Engineer: The target is a putative acyl-coenzyme A thioesterase 13-like protein from Stichopus japonicus, and the binder is a nanobody.

The target sequence is: MLKLISVHPSKACYEFEIRQEFLTPYSQVQSGLLITVIDAVTFGAASTLFGAEVHGVSLEMSVKRLKDLPVGQKIYITAQATRASPKFFDCSAEFKDEDGILLARGDQMVYLLPPISSQTTKGTSGSILPSKL

The starting nanobody is: QVQLQESGGGLVQAGGSLRLSCAASGSISSNDAMGWYRQAPGKQRELVAHSLAGGRTNYADSVKGRFTISRDNAKNTVYLQMNSLKPEDTAVYYCNAILLRGFRPPILYWGQGTQVTVSS

Here is the predicted structure of the unmutated complex.
């Protein structure tokens, strides 16, 4: 389960634990899970930069596995986002064990969509639902 | 759904103190982030402080040593003690919650804001 443990402009740190149900039959964390986690934590880092939910489309995502991710131990994820242009964020996430050893790294390029909620303070029958905010 | 209700804003002289409170209703856990952002006229909203999972806290550099965030998990309430206030702390202060829902992008909730005005 992901836990948010530090927040700075453009940077967020998470605590994560690999559970047995996340493994393939070969005792390896599913790559789709890693990509999903990378997406969540990098959007989280971008959101803390602006104090707003970031809406965007992942244009490119990659993951590099460097070492096995241990089941039942705490893994620390540092996610960063940098505004690459008016329309793009470059995002990264580093997965480390308790000793700071790099286990995996993810990257993505995000194309920004217009903020849905920017109009809602005006009277705001606009949908500011949790999934949009 | 989470609703956030702020209180404690007002006018104070420079060097003074205020304490802001924010009570959350709805489905929020002690491991979800709660905290404060602020927005001065003509500026972008900026991070002030968060109470985070495991009792961790996080502050913007501009307020470290002067502001203290605390949290009463039984009441789902976060507090911001603001000491040594300066005119540049004048802003609308927004309570914020950041919810991690499994492996989905975070959901952010906001209060309506409370005005803090620091006179020189």
């Amino acid at each position: 389960m992901l836990k948010l443990i530090s927040v700075h402009p453009s940077k967020a740190c998470y605590e994560f634990e690999i559970r047995q149900e996340f493994l393939t039959p070969y005792s390896q964390v599913q790559s789709g899970l890693l990509i999903t986690v990378i997406d969540a934590v990098t959007f989280g880092a971008a959101s803390t930069l602006f104090g707003a939910e970031v809406h965007g489309v992942s244009l490119e995502m990659s993951v590099k596995r460097l070492k096995d991710l241990p089941v039942g131990q705490k893994i620390y994820i540092t996610a960063q986002a940098t505004r690459a242009s008016p329309k793009f964020f470059d995002c990264s996430a580093e997965f480390k064990d308790e000793d700071g050893i790099l286990l995996a790294r993810g990257d993505q390029m995000v194309y920004l969509l217009p903020p849905i909620s920017s109009q809602t303070t005006k009277g705001t029958s606009g949908s500011i639902l949790p999934s949009k905010l | 759904q989470v609703q956030l209700q702020e209180s404690g804003g007002g006018l104070v002289q420079a060097g003074g103190s205020l304490r802001l409170s924010c009570a959350a209703s709805g489905s929020i856990s002690s491991n979800d982030a709660m905290g404060w952002y602020r927005q001065a006229p003509g500026k972008q909203r900026e991070l002030v402080a968060h109470s985070l999972a495991g009792g961790r806290t996080n502050y913007a550099d501009s307020v470290k040593g002067r502001f203290t965030i605390s949290r009463d998990n039984a009441k789902n309430t976060v507090y911001l003690q603001m000491n040594s206030l300066k005119p540049e702390d004048t802003a609308v202060y927004y309570c914020n919650a950041i919810l991690l829902r499994g492996f989905r992008p975070p959901i952010l909730y906001w209060g309506q804001g409370t005005q803090v005005t620091v006179s020189s």

Where do they meet?

Analyst: The binder's CDR2 lies along the target strand running from L2 to V7, while CDR3 reaches from that strand to the helical surface around the target's V37, G44 and S47. Numbering is sequential along each chain, not by an antibody scheme. All structures and binding changes here are computed, and none is confirmed by measurement.

Engineer: Each trial edits the best design so far, the incumbent. The first is L100Y in CDR3, where leucine rests against the target's L2, K3 and L4. Tell me plainly whether it helps or harms predicted binding.

Analyst: It harms it greatly. The variant cannot be placed reliably on the target, so there are no new contacts to read. Tyrosine may be too bulky or rigid for the space beside the strand. The starting design stays.

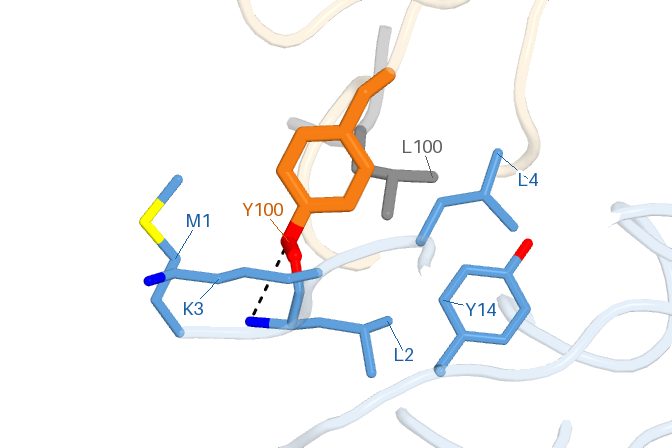
L100Y is shown near target L2, K3, L4 and Y14, with the old side chain gray, the new one orange and target residues blue. Each close-up shows one of several predicted models, with close polar atoms joined by dashes; the text goes by what most predictions agree on, which may be fewer bonds.

Engineer: Next come N31Y, L52I and Y109D. Binder N31 touches target K3, binder L52 covers target L4 through V7, and binder Y109 has no stable partner. Does binding survive intact?

Analyst: No, it is predicted to weaken sharply, with no dependable binding arrangement. Isoleucine's branching near the backbone might fit the strand poorly, but any of these edits could be responsible. None is kept.

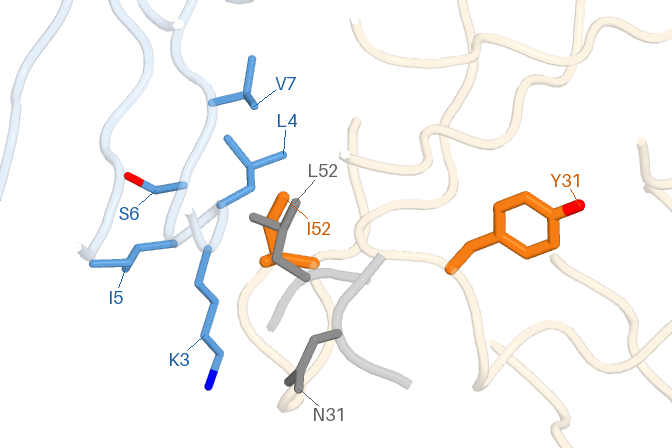
L52I and N31Y are shown with target residues K3 through V7.

Engineer: Binder A53 touches target K3 and shares a backbone hydrogen bond with target L4. In CDR3, F103 meets the target's L2, F16, F22, L33 and V37, and L108 meets its S47 and A52. Suppose A53S, F103L and L108W were present. Would this be a poorer binder?

Analyst: No, a far better one in the prediction, and it becomes the incumbent. Serine keeps the backbone bond, and leucine sits against target L2, T36 and V37. Tryptophan hydrogen-bonds to target S47 and also spreads over T48, G51 and A52. The binder shifts, bringing its H50 and I98 onto target V7 and moving its N58 packing to target H8. The broad indole ring plausibly suits this patch of small residues, though this trial cannot apportion credit.

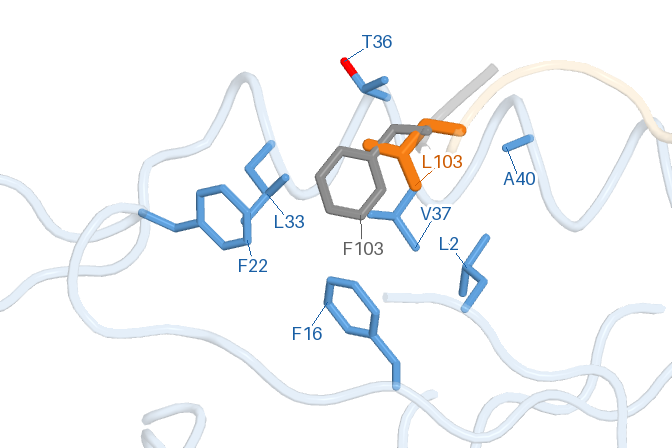
F103L is shown with target L2, F16, F22, L33, T36, V37 and A40.

Engineer: Now take L52F, S53Y and R56D in CDR2. The leucine covers target L4, I5 and S6, the serine has that backbone bond, and the arginine leans on target I5. Do these edits help or harm?

Analyst: They harm predicted binding and are dropped. Phenylalanine extends to target V7 and tyrosine hydrogen-bonds to target K3, but aspartate finds no lasting contact. The binder moves, losing hydrogen bonds to the target backbone at L4 and V7. Perhaps the larger rings push CDR2 out of alignment with the strand.

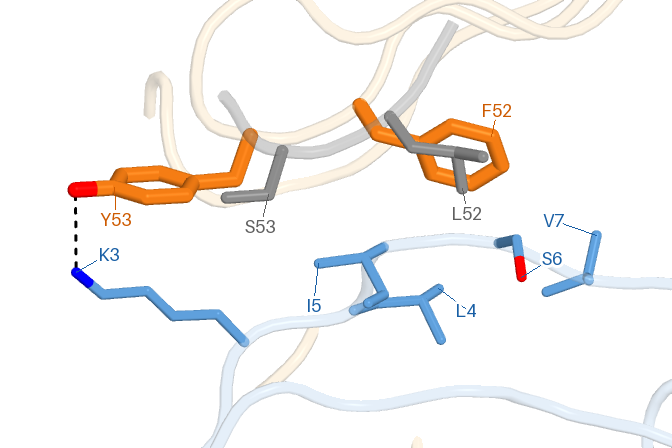
L52F and S53Y are shown along target K3 through V7.

Engineer: Consider S53K, R56F and L103F. The serine bonds to target L4, the arginine touches target I5, and the leucine contacts target L2, T36 and V37. Does binding come through intact?

Analyst: No, modelled binding weakens, so the incumbent stands. Lysine touches target K3 but lacks the backbone bond. Binder F56 stays on target I5, and binder F103 adds target F16 and L33. Wider contact is evidently no guarantee of improvement. The lost bond may matter, although the edits are not separated.

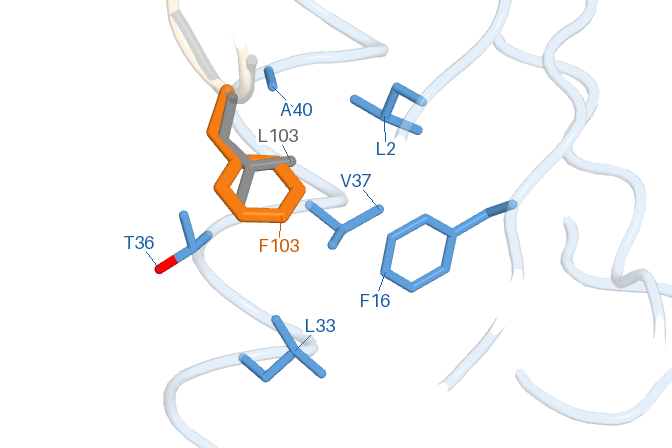
L103F is shown with target L2, F16, L33, T36, V37 and A40.

Engineer: Suppose W108F were present, replacing the tryptophan that bonds to target S47 and covers T48, G51 and A52. Would the binder be poorer?

Analyst: Yes, it is predicted to be poorer, and tryptophan stays. Phenylalanine touches only target S47, without a hydrogen bond. This edit stands alone, which suggests that the indole's larger surface, its NH donor, or both are useful.

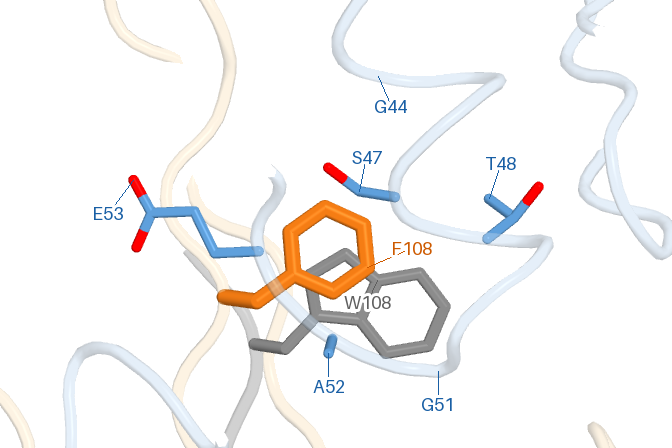
W108F is shown with target G44, S47, T48, G51, A52 and E53.

Engineer: P106L changes a CDR3 proline lying against target G44. Tell me plainly whether it helps or harms.

Analyst: It helps predicted binding and joins the incumbent. Leucine still lies against target G44, but the binder settles differently: its framework R45 reaches target I128, while its R101 loses a salt bridge to target E53. The local contact does not explain the gain. Removing proline's backbone constraint may let the loop sit more comfortably.

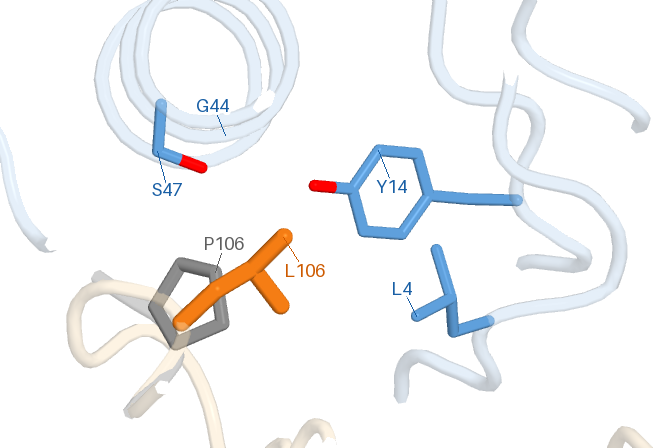
P106L is shown with target L4, Y14, G44 and S47.

Engineer: W108T puts threonine in place of the ring spanning target S47, T48, G51 and A52. Does binding survive that intact?

Analyst: No, computed binding weakens greatly, and the edit is discarded. Threonine only grazes target S47, G51 and A52. The binder shifts and loses packing against target I128 and E53. Threonine can donate a hydrogen bond, but it probably lacks the reach to cover this patch.

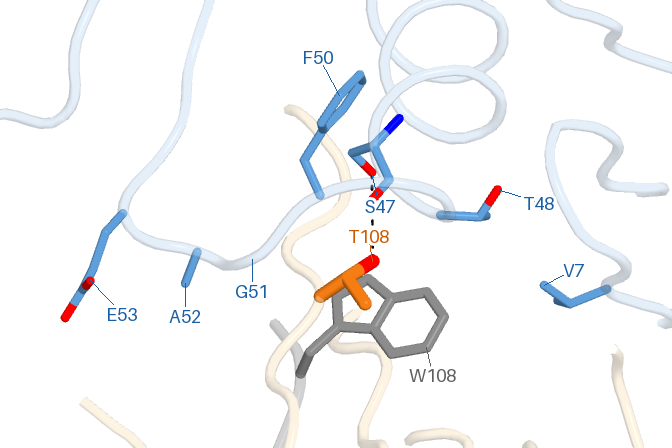
W108T is shown with target S47, T48, F50, G51 and A52.

Engineer: In the incumbent, R56 touches target I5 and forms a salt bridge with target E15. Binder L100 contacts target L2, K3, L4 and Y14, while binder Y109 has no regular partner. With R56N, L100M and Y109Q, would it become a poorer binder?

Analyst: No, it is predicted to be about as good, and the incumbent stays. Asparagine keeps target I5 without the salt bridge, methionine keeps target L2, L4 and Y14, and glutamine remains unengaged. The salt bridge therefore looks dispensable in this combination, and flexible, nonpolar methionine seems a reasonable substitute for leucine.

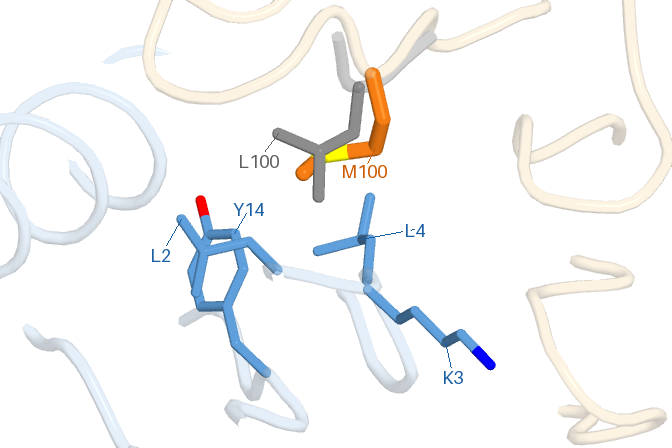
L100M is shown with target L2, K3, L4 and Y14.

Engineer: L106G removes the side chain resting on target G44. Does that help or harm?

Analyst: Neither, really, in the prediction, so leucine is retained. Glycine makes no persistent contact, but the binder adjusts: its P105 trades target E53 for A40 and F43, and its W110 meets target I128. This fits the idea that the earlier gain owes more to losing proline than to adding leucine.

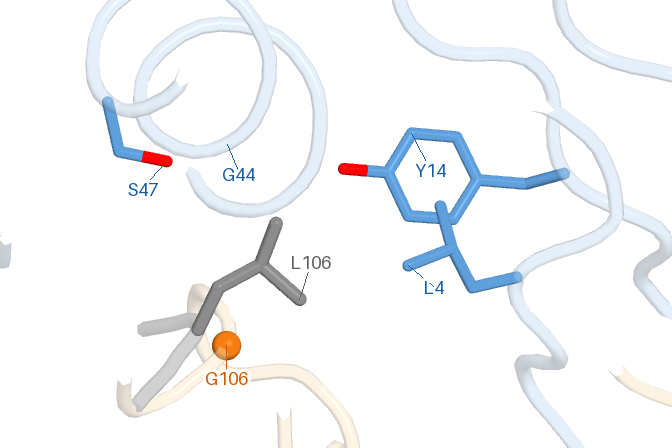
L106G is shown with target L4, Y14, G44 and S47.

Engineer: W108S replaces the tryptophan on target S47, T48, G51 and A52 with serine. Does binding hold up?

Analyst: No, it is expected to fall steeply, and the incumbent is unchanged. Serine has no lasting hold on the target. As the binder moves, its L52 loses target I5 and its L100 loses target Y14, so the large ring may also steady other parts of the interface.

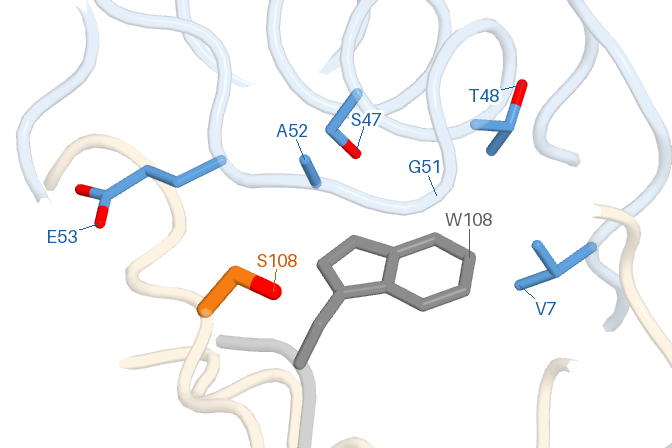
W108S is shown with target V7, S47, T48, G51, A52 and E53.

Engineer: Binder L52 covers target L4 through S6, binder L100 meets target L2 through L4 and Y14, and binder P105 touches target E53. Suppose L52I, L100A and P105T were present. Would the binder be poorer?

Analyst: Yes, much poorer by prediction, and none is carried forward. Isoleucine and threonine keep their predecessors' partners, but alanine only brushes target L4, which binder I98 also loses in the shifted complex. Lost nonpolar packing at position 100 is a likely cause, though the other edits may contribute.

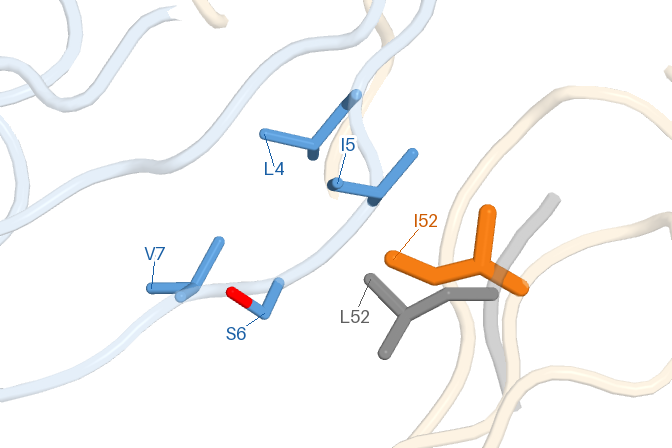
L52I is shown with target L4, I5, S6 and V7.

Engineer: Next are H50W, R56V and Y109W. The histidine touches target V7, the arginine engages target I5 and E15, and the tyrosine has no settled contact. Plainly, do they help or harm?

Analyst: They harm predicted binding severely and are not kept. No trustworthy complex emerges, so contacts cannot identify the cause. Tryptophan at binder position 50 might crowd the target strand.

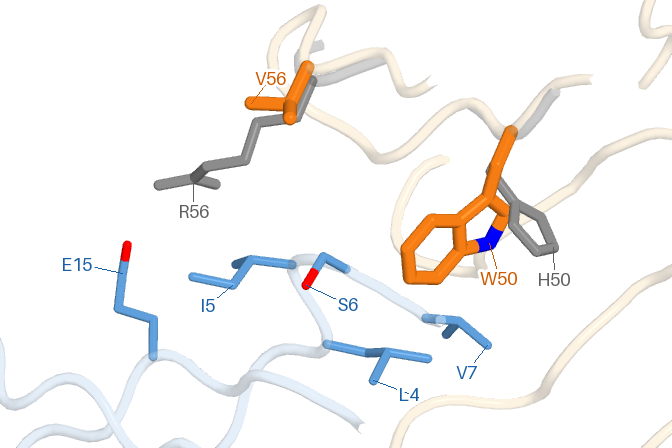
H50W and R56V are shown near target L4 through V7 and E15, with the variant laid onto the earlier design's pose.

Engineer: W108G removes the whole side chain that bonds to target S47 and covers T48, G51 and A52. Does binding survive intact?

Analyst: No, it weakens drastically in the prediction, leaving no reliable placement. Glycine supplies neither the ring surface nor its donor, which probably explains the loss. The incumbent stays.

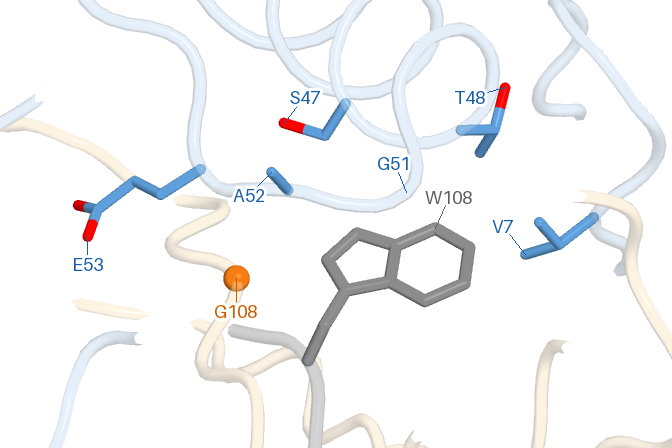
W108G is shown with target V7, S47, T48, G51, A52 and E53.

Engineer: Suppose A33I and L106T accompanied W108G. The alanine, in CDR1, just skims target L4, the leucine lies on target G44, and the tryptophan covers the patch around target S47. Would that be a poorer binder than the incumbent?

Analyst: Yes, a far poorer one as modelled, again with no dependable placement. Losing tryptophan could account for this by itself, and the added edits show no sign of compensating. They are all dropped.

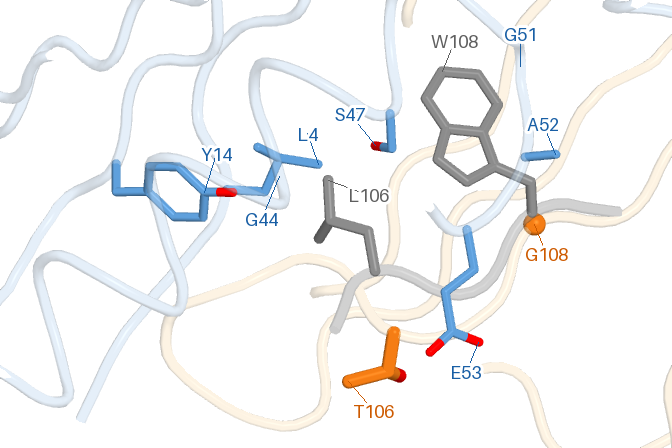
W108G and L106T are shown near target G44, S47, G51 and A52, with the variant laid onto the earlier design's pose.

Engineer: Which design is best overall?

Analyst: The one carrying A53S, F103L, P106L and L108W. It is predicted to bind far better than the start, and its interface is modelled with confidence.

Its sequence is: QVQLQESGGGLVQAGGSLRLSCAASGSISSNDAMGWYRQAPGKQRELVAHSLSGGRTNYADSVKGRFTISRDNAKNTVYLQMNSLKPEDTAVYYCNAILLRGLRPLIWYWGQGTQVTVSS

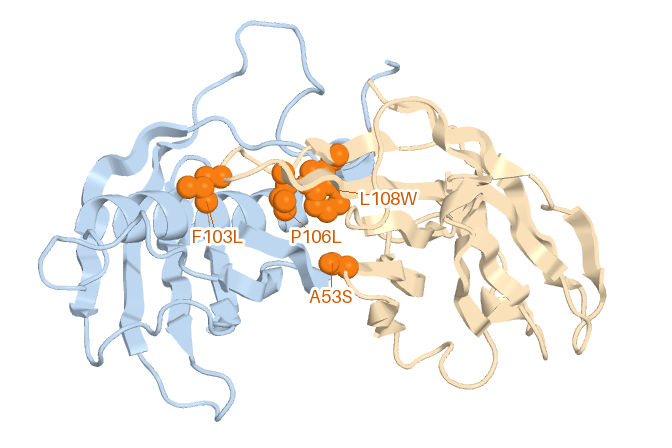
The whole final complex is shown with the target pale blue, the binder pale orange and side chains that differ from the start as orange spheres.

Engineer: What does this target want from a binder?

Analyst: Most clearly, the predictions favor tryptophan at binder position 108, hydrogen-bonding to target S47 and covering T48, G51 and A52. At binder position 100 they favor a medium-sized nonpolar side chain against target L2, L4 and Y14, either leucine or possibly methionine. Binder L103 fits beside target L2 and T36, though its contribution is never isolated, and binder position 106 accepts leucine or glycine.

Along the target strand, the best design sets its H50 against V7 and its L52 against L4 through S6, while the salt bridge to target E15 appears optional. In the binder, the predictions argue against shrinking position 108, putting tyrosine at 100 or restoring proline at 106. Less certainly, since the evidence comes from combined edits, they also disfavor alanine at 100 and loading CDR2 with bulky aromatic rings.